The target, a putative ModE-family transcriptional regulator from Brevundimonas: MSDAPRLWFQIRIGEGRFGPGKAELLAHIRDTGSISAAARAMSMSYRRAWTLLDAVNALTGVPVVETERGGASGGGAKLTPRGEALLAAYEQLRAALDVTAASTLRDLAAMDPAGE

The starting binder, a nanobody: QVQLQESGGGSVQAGGSLTLSCAASGYTDKLYFSGWFRQAPGKENEGVAAISKSGSGTTYADSVKGRFTISRDNAKDTVYLRMNSLKPEDTAIYYCASSNYRLSLWGAFDYWGQGTQVTVSS

The predicted pose of the binder on its target:
Amino acid sequence: MSDAPRLWFQIRIGEGRFGPGKAELLAHIRDTGSISAAARAMSMSYRRAWTLLDAVNALTGVPVVETERGGASGGGAKLTPRGEALLAAYEQLRAALDVTAASTLRDLAAMDPAGE
Amino acid sequence: QVQLQESGGGSVQAGGSLTLSCAASGYTDKLYFSGWFRQAPGKENEGVAAISKSGSGTTYADSVKGRFTISRDNAKDTVYLRMNSLKPEDTAIYYCASSNYRLSLWGAFDYWGQGTQVTVSS
């Protein structure tokens, strides 16, 4: 039962990779406007969140997040156009897989004797 | 926890249109992917359309491309499926589903609705 097949993927870009962890971090930053809030949503430290962002910047060669000093404490952040494009591509692939793979993974689960 | 409630199903003649709605309630802030699935009598569940929270990740099954449109209103936590040019083969129970970002997948959608019947007569 807990061994049911599931799909996990990354996009390889040069020598680096962009997978669900990096994509989710960008999505939380887009939605909350805050790297700190995104890190908390993923139960990771602020330092770890920046390590992931630095890795994504290395994939693209340009910043994927821009920050600003807001008037309220805790400045804001948002995705750059390159960050938005990268995230949109990942989300489009994920949505396509959500539609296309469902029956195939169900059939595979029905054949798995360990899942019995 | 999250609950999903479909509405908008019904009977129409071939060539007609319907719009399905899927209202989400509860702790919805992490529902990053939503989709519509359908099950016709005697057939397996199939994916129809999927959409990401921002709308940038949208896709459709080949059998419905050009006829169906998935959209969402994040202020209402509601996902829609506008179905035009309906055919008898579109007759099925339609289910909405939603999941967080870390989902791998099929069978791993965290939440499912109860389904709404769409019947298309010749």

The nanobody sits on a mostly helical surface, with target A23 to D31 on one side and A88 to V99 on the other. All three CDR loops reach this mix of small alanines and charged side chains, including target D31, E91 and R94. Residues are numbered sequentially along each chain, without an antibody scheme. Every structure and outcome here comes from computation, not experiment.

We begin in CDR2 with S56R/G57V. Binder S56 rests on target A88 and hydrogen-bonds to E91, while G57 grazes target E91, Q92 and A95. Does this design tighten or loosen the modelled complex? It loosens it, and no reliable pose emerges. Two larger residues may crowd a loop lying close to the helix.

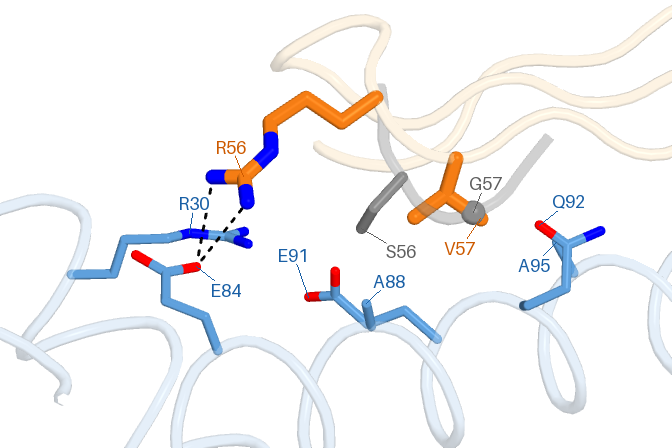
S56R/G57V near target A88, E91 and Q92, with old side chains in gray, new ones in orange and target residues in blue. Here and below, any dashes link polar atoms that lie close in one sampled model; only those that persist from model to model count as bonds in the text.

Y101K/S104N moves to CDR3. Binder Y101 lies against target A23, E24, A27, Y90 and E91 and hydrogen-bonds to E91 and, through its backbone, R94. Binder S104 has no steady partner. What verdict would you give? Unfavourable: predicted binding goes down and the pose is uncertain. Lysine could complement the glutamates, but probably cannot replace a broad ring.

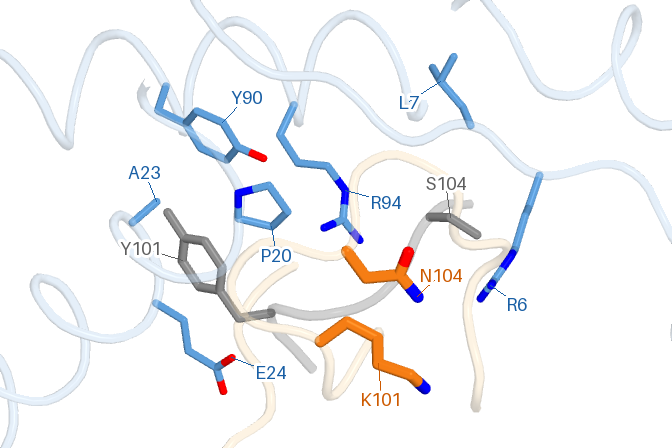
Y101K/S104N overlaid on the earlier pose, near target A23, E24 and Y90.

In L103S/G107I, the original leucine only brushes target R94 and the glycine makes no lasting contact. Is predicted affinity left intact? It actually increases, and this design becomes the current lead.

Binder I107 nestles against target L7, F9, L97 and D98 and forms a backbone-to-backbone hydrogen bond with L7, while S103 skims target P20, G21 and E24. Elsewhere, binder Y32 trades target H28 and D31 for E91. Covering a hydrophobic patch with isoleucine is the likeliest explanation, though neither mutation is tested alone.

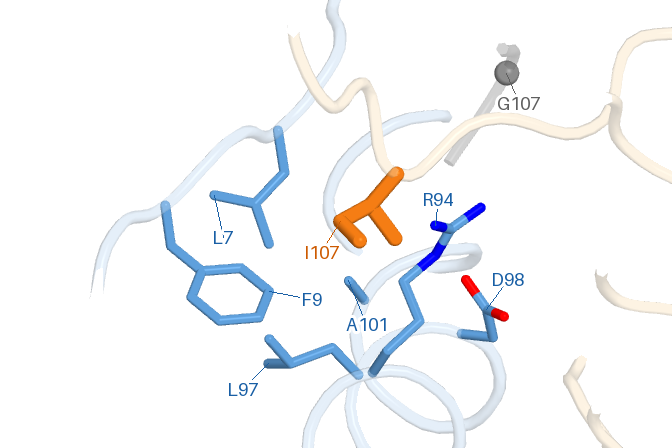
G107I with the old binder overlaid on the new pose, near target L7, F9 and L97.

S54R/L105K replaces a serine that hydrogen-bonds to target R30 and E91 and a leucine that leans on target F9 and R94. How is the computed favourability of binding affected? It goes down, leaving no trustworthy pose. Each new positive charge could end up beside a target arginine, so either may be responsible.

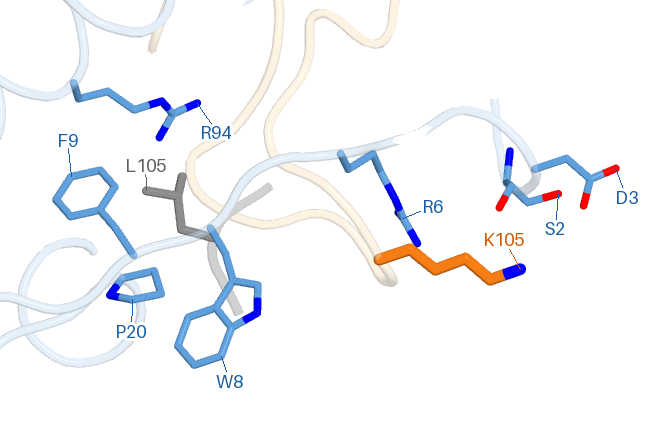
L105K overlaid on the earlier pose, near target R6, F9 and R94.

Next is Y101S/W106D. In the current lead, binder Y101 touches target E24, A27 and H28 and hydrogen-bonds to D31, while W106 lies against target R6. Does the modelled complex tighten or loosen? It loosens greatly, and the binder's placement is unclear. Serine presumably leaves much of the tyrosine's surface uncovered, but the aspartate's share cannot be separated.

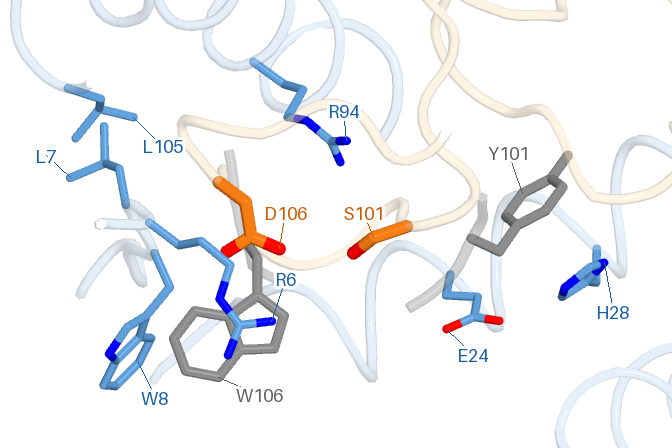
Y101S/W106D overlaid on the earlier pose, near target R6, E24 and H28.

S54V changes only the serine bonded to target R30 and E91. What is your verdict? Strongly unfavourable: predicted binding plunges, with no dependable pose. Valine is only a little larger, but it is branched and cannot hydrogen-bond through its side chain. This charged spot seems to want something small and polar.

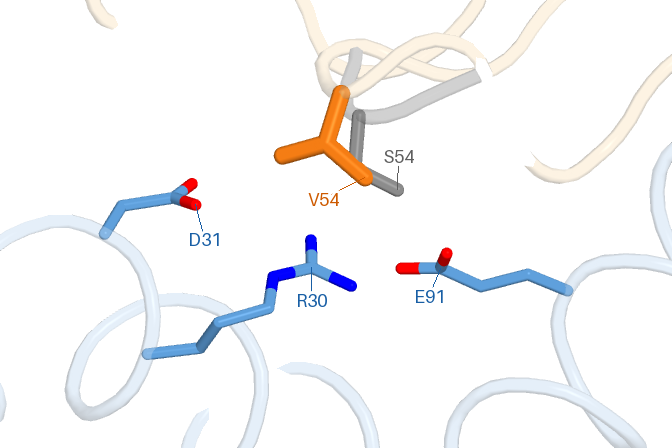
S54V overlaid on the earlier pose, near target R30, D31 and E91.

F33V/L105N alters a phenylalanine lying on target E91, R94 and A95, along with the leucine on target F9 and R94. Does expected affinity stay intact? No, it drops steeply, and the model cannot settle on a pose. Both mutations remove nonpolar surface around target R94, whose long side chain offers a place to pack as well as a charge.

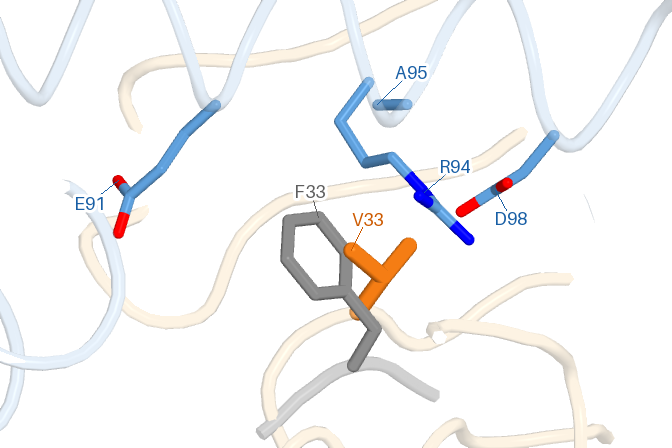
F33V near target E91, R94 and A95.

Y32F removes the hydroxyl from a CDR1 tyrosine that touches target A27 and E91 and hydrogen-bonds to the latter. What happens to the computed favourability of binding? It is essentially unaffected, so the current lead keeps its tyrosine.

Binder F32 sits on target A27 and H28. Binder Y101 gives up target H28 and D31, but regains A23, Y90 and its hydrogen bond to E91. That exchange may explain why the hydroxyl is dispensable.

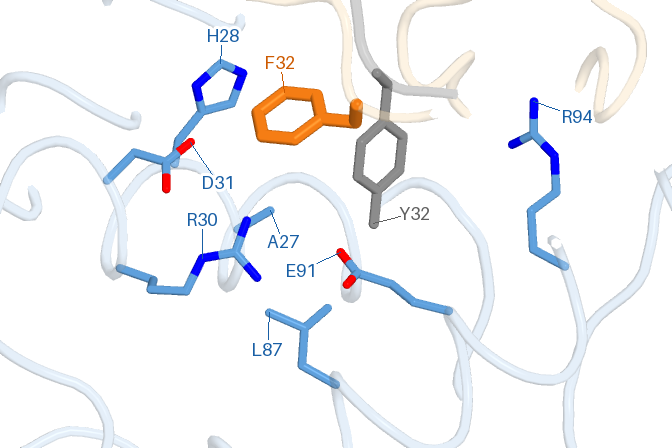
Y32F near target A27, H28 and E91.

S103W puts the largest side chain where serine just skims target P20, G21 and E24. Does the modelled complex get tighter or looser? Much looser, with no convincing pose. A light contact need not mean spare room: this position has accommodated leucine and serine, but an indole ring may be too bulky.

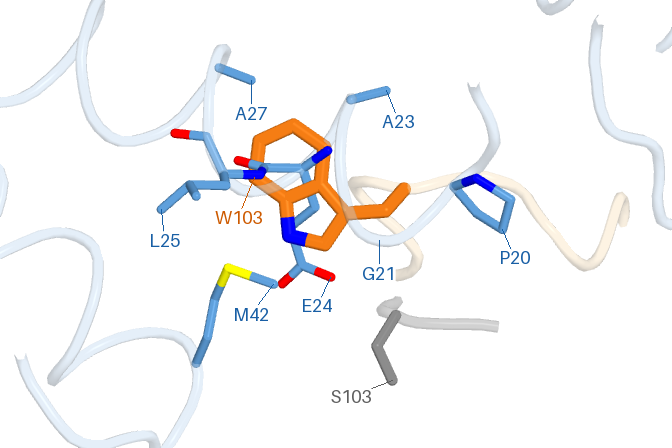
S103W overlaid on the earlier pose, near target P20, G21 and E24.

S52G/Y101K changes a serine that touches and hydrogen-bonds to target E91, plus the tyrosine spanning target E24, A27, H28 and D31. How would you judge it? Very unfavourable: predicted binding falls a long way, and the pose is unresolved. Losing a hydroxyl and a ring together could weaken the hold on both helices.

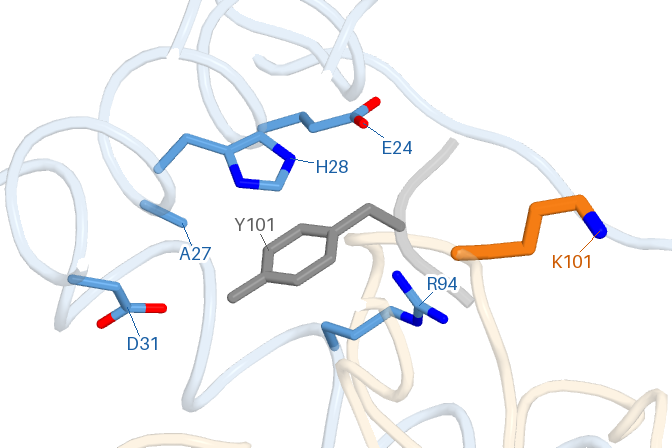
Y101K overlaid on the earlier pose, near target E24, H28 and D31.

Y101T changes that same tyrosine alone, with its packing on target E24, A27 and H28 and its bond to D31. Is predicted affinity preserved? No, it drops sharply, and no firm pose is found. Threonine keeps a hydroxyl but lacks the reach and flat face, suggesting that the ring matters.

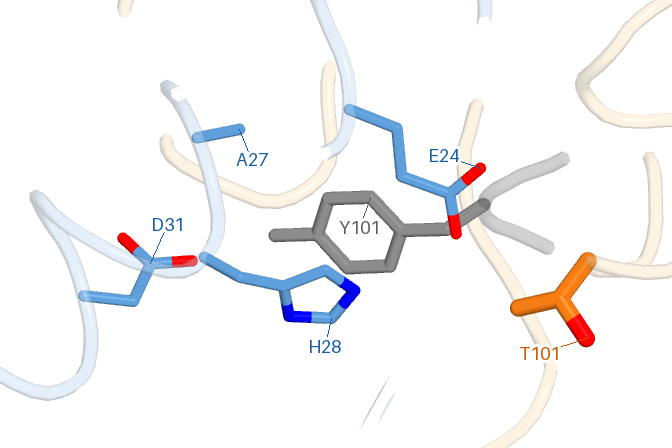
Y101T near target E24, A27, H28 and D31.

S52Y/S54D replaces two binder serines that hydrogen-bond to target E91, with S54 also reaching target R30. Which way does the computed favourability of binding move? Far down, with the placement left in doubt. Tyrosine may not fit at 52, and an aspartate at 54 could be repelled by target E91 even while attracted to R30.

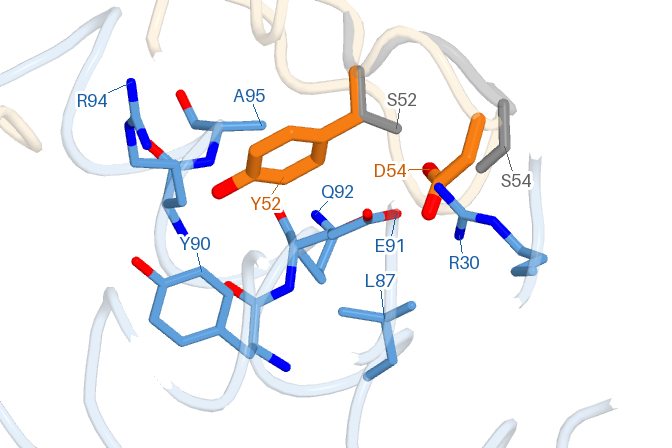
S52Y/S54D overlaid on the earlier pose, near target R30, E91 and R94.

S54Q/Y101R revisits the serine between target R30 and E91 and the tyrosine along target E24, A27, H28 and D31. Does it tighten or loosen the modelled complex? It loosens it severely, and no credible pose remains. Both replacements can hydrogen-bond, which hints that these positions depend on shape as well as polarity.

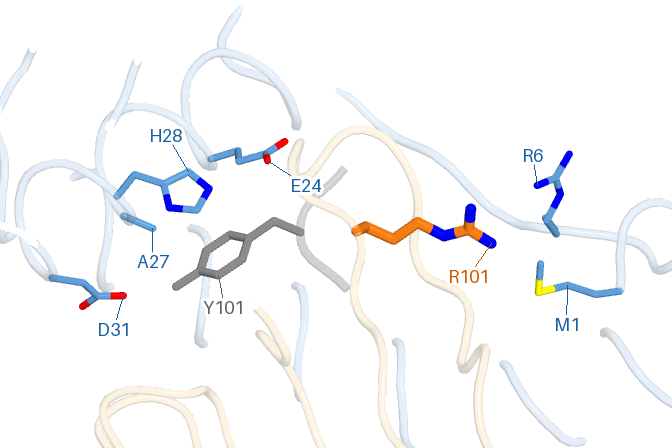
Y101R overlaid on the earlier pose, near target E24, H28 and D31.

W106G removes the whole side chain that lies against target R6. What verdict does it earn? Strongly favourable: predicted binding rises by a large margin, making this the current lead.

Binder G106 only grazes target R6, L7 and W8. Binder Y32 leaves target E91 and recovers its hydrogen bonds to H28 and D31, while F33 loses target A95. These contacts do not fully explain the gain. Perhaps shedding bulk and adding flexibility lets CDR3 settle more comfortably around neighbouring I107.

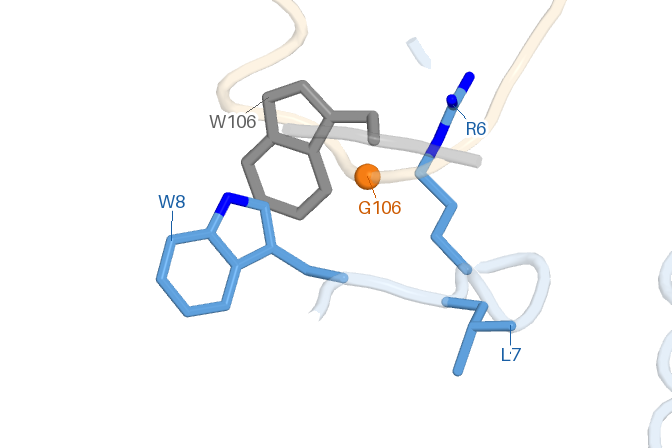
W106G near target R6, L7 and W8.

Now comes F33E/Y101P. Binder F33 rests on target E91 and R94, and Y101 is back among target A23, E24, A27, Y90 and E91, hydrogen-bonding to the last. Does expected affinity hold? No, it falls heavily.

The pose shifts, with binder E33 touching only target R94 and P101 making no steady contact. Binder Y32 also loses target H28 and D31. New backbone hydrogen bonds from binder T58 to target Q92 and binder G106 to target R94 apparently cannot make up for the missing rings.

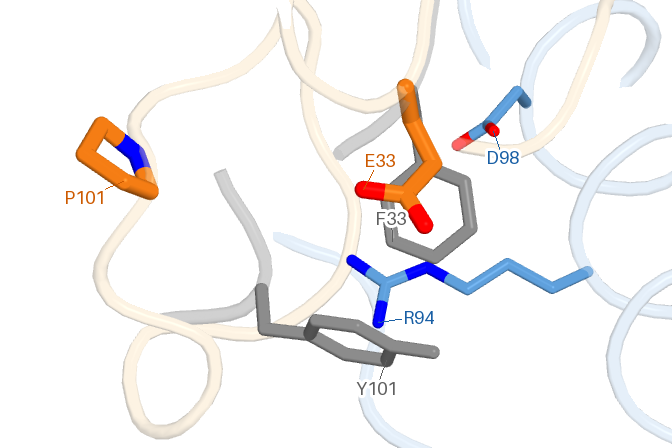
F33E/Y101P with the old binder overlaid on the new pose, near target R94 and D98.

S52N/G57R enlarges the serine bonded to target E91 and the glycine hovering by target E91, Q92 and A95. How does the computed favourability of binding respond? It goes down substantially.

Binder N52 keeps the bond to target E91, and R57 lies across target A88, E91 and Q92. However, binder S56 loses its hydrogen bonds to target E91 and Q92, framework N45 loses its backbone bond to target R106, and binder R102 nears the like-charged target R6. The added bulk may disturb more than it contributes.

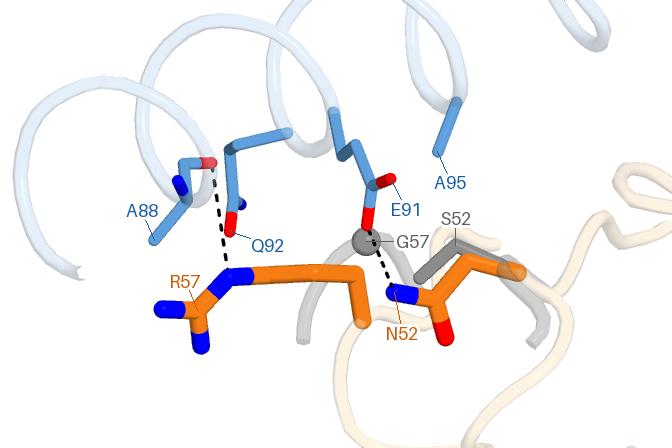
S52N/G57R near target A88, E91 and Q92.

F33D/G57Y swaps out the ring on target E91 and R94 and the glycine in light contact with target E91, Q92 and A95. Is the modelled complex tighter or looser? Far looser, without a well-defined pose. Aspartate would bring negative charge near target E91, and tyrosine may crowd CDR2, so either could be costly.

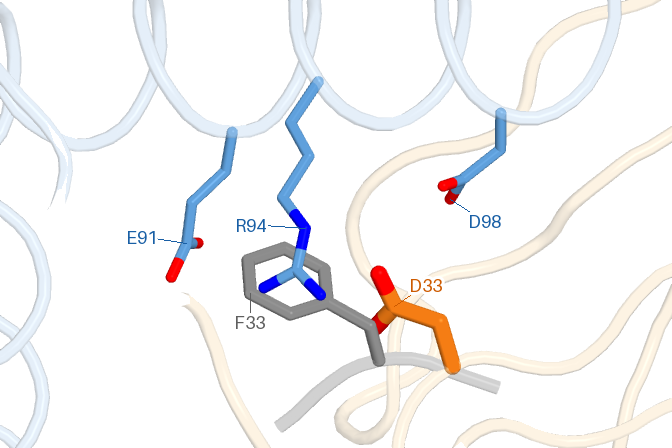
F33D near target E91, R94 and D98.

In Y32F/T58I, the outgoing tyrosine touches target A27, H28 and D31, hydrogen-bonding to the latter two, and the threonine just brushes target A95. What is your verdict? Favourable: predicted binding goes up, and this becomes the current lead.

Binder F32 keeps target A27 and H28, and I58 still only brushes target A95. Binder T59 gains a hydrogen bond to the backbone of target A96, and binder N100 bonds to target E24 and, through its backbone, R94. Binder S56 loses its bond to target E91. The benefit may come from this resettling. Y32F alone is neutral in an earlier background, which is not enough to credit T58I.

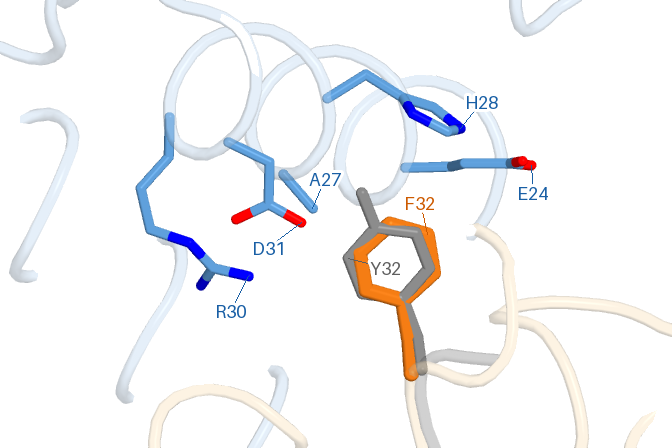
Y32F near target A27, H28 and D31.

F33Y/S52G adds a hydroxyl to the ring on target E91 and R94 and removes the serine side chain bonded to E91. Is predicted affinity left intact? No, it drops markedly, and the pose cannot be pinned down. The lost hydrogen bond or a poorly accommodated hydroxyl could each explain it.

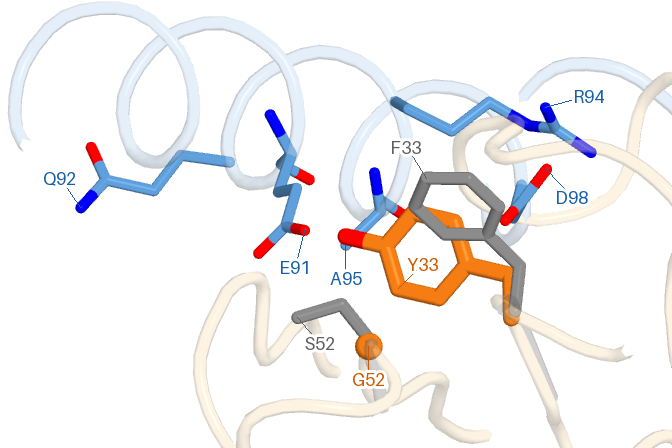
F33Y/S52G overlaid on the earlier pose, near target E91, R94 and A95.

The best design overall carries Y32F/T58I/L103S/W106G/G107I. It has a confidently modelled interface and is predicted to bind far better than the start.

Its sequence: QVQLQESGGGSVQAGGSLTLSCAASGYTDKLFFSGWFRQAPGKENEGVAAISKSGSGITYADSVKGRFTISRDNAKDTVYLRMNSLKPEDTAIYYCASSNYRSSLGIAFDYWGQGTQVTVSS

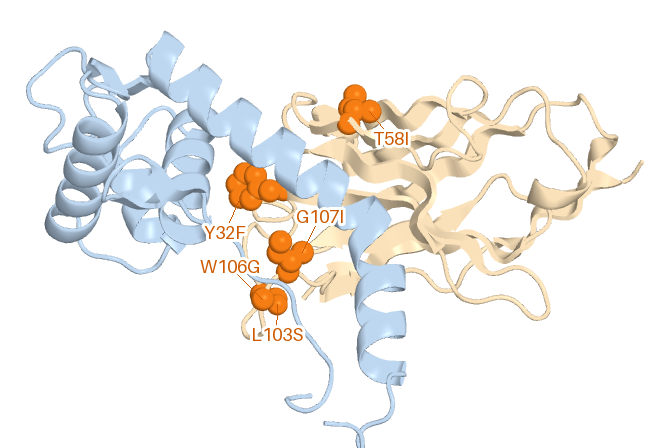
The final complex, with the target in pale blue, the binder in pale orange and side chains that differ from the start as orange spheres.

So what does this target want? The predictions favour aromatic rings against its helices: binder Y101 among target A23, E24, A27 and Y90, F33 on target E91 and R94, and tyrosine or phenylalanine at 32 on target A27 and H28. They favour small hydroxyl side chains at binder 52 and 54 to hydrogen-bond with target E91. In CDR3, they favour a hydrophobic I107 on target L7, F9 and L97, with glycine just before it. Binder K53 also pairs with target D31, and T59 covers target A95, A96 and V99, though neither is varied.

The predictions disfavour bulk at binder 103 and 106, losing the ring at 101 and putting valine at 54. Designs that enlarge 52, 56 or 57, replace F33 or make 105 polar also fare worse in the model, but those mutations always come in pairs, so the warnings are less certain.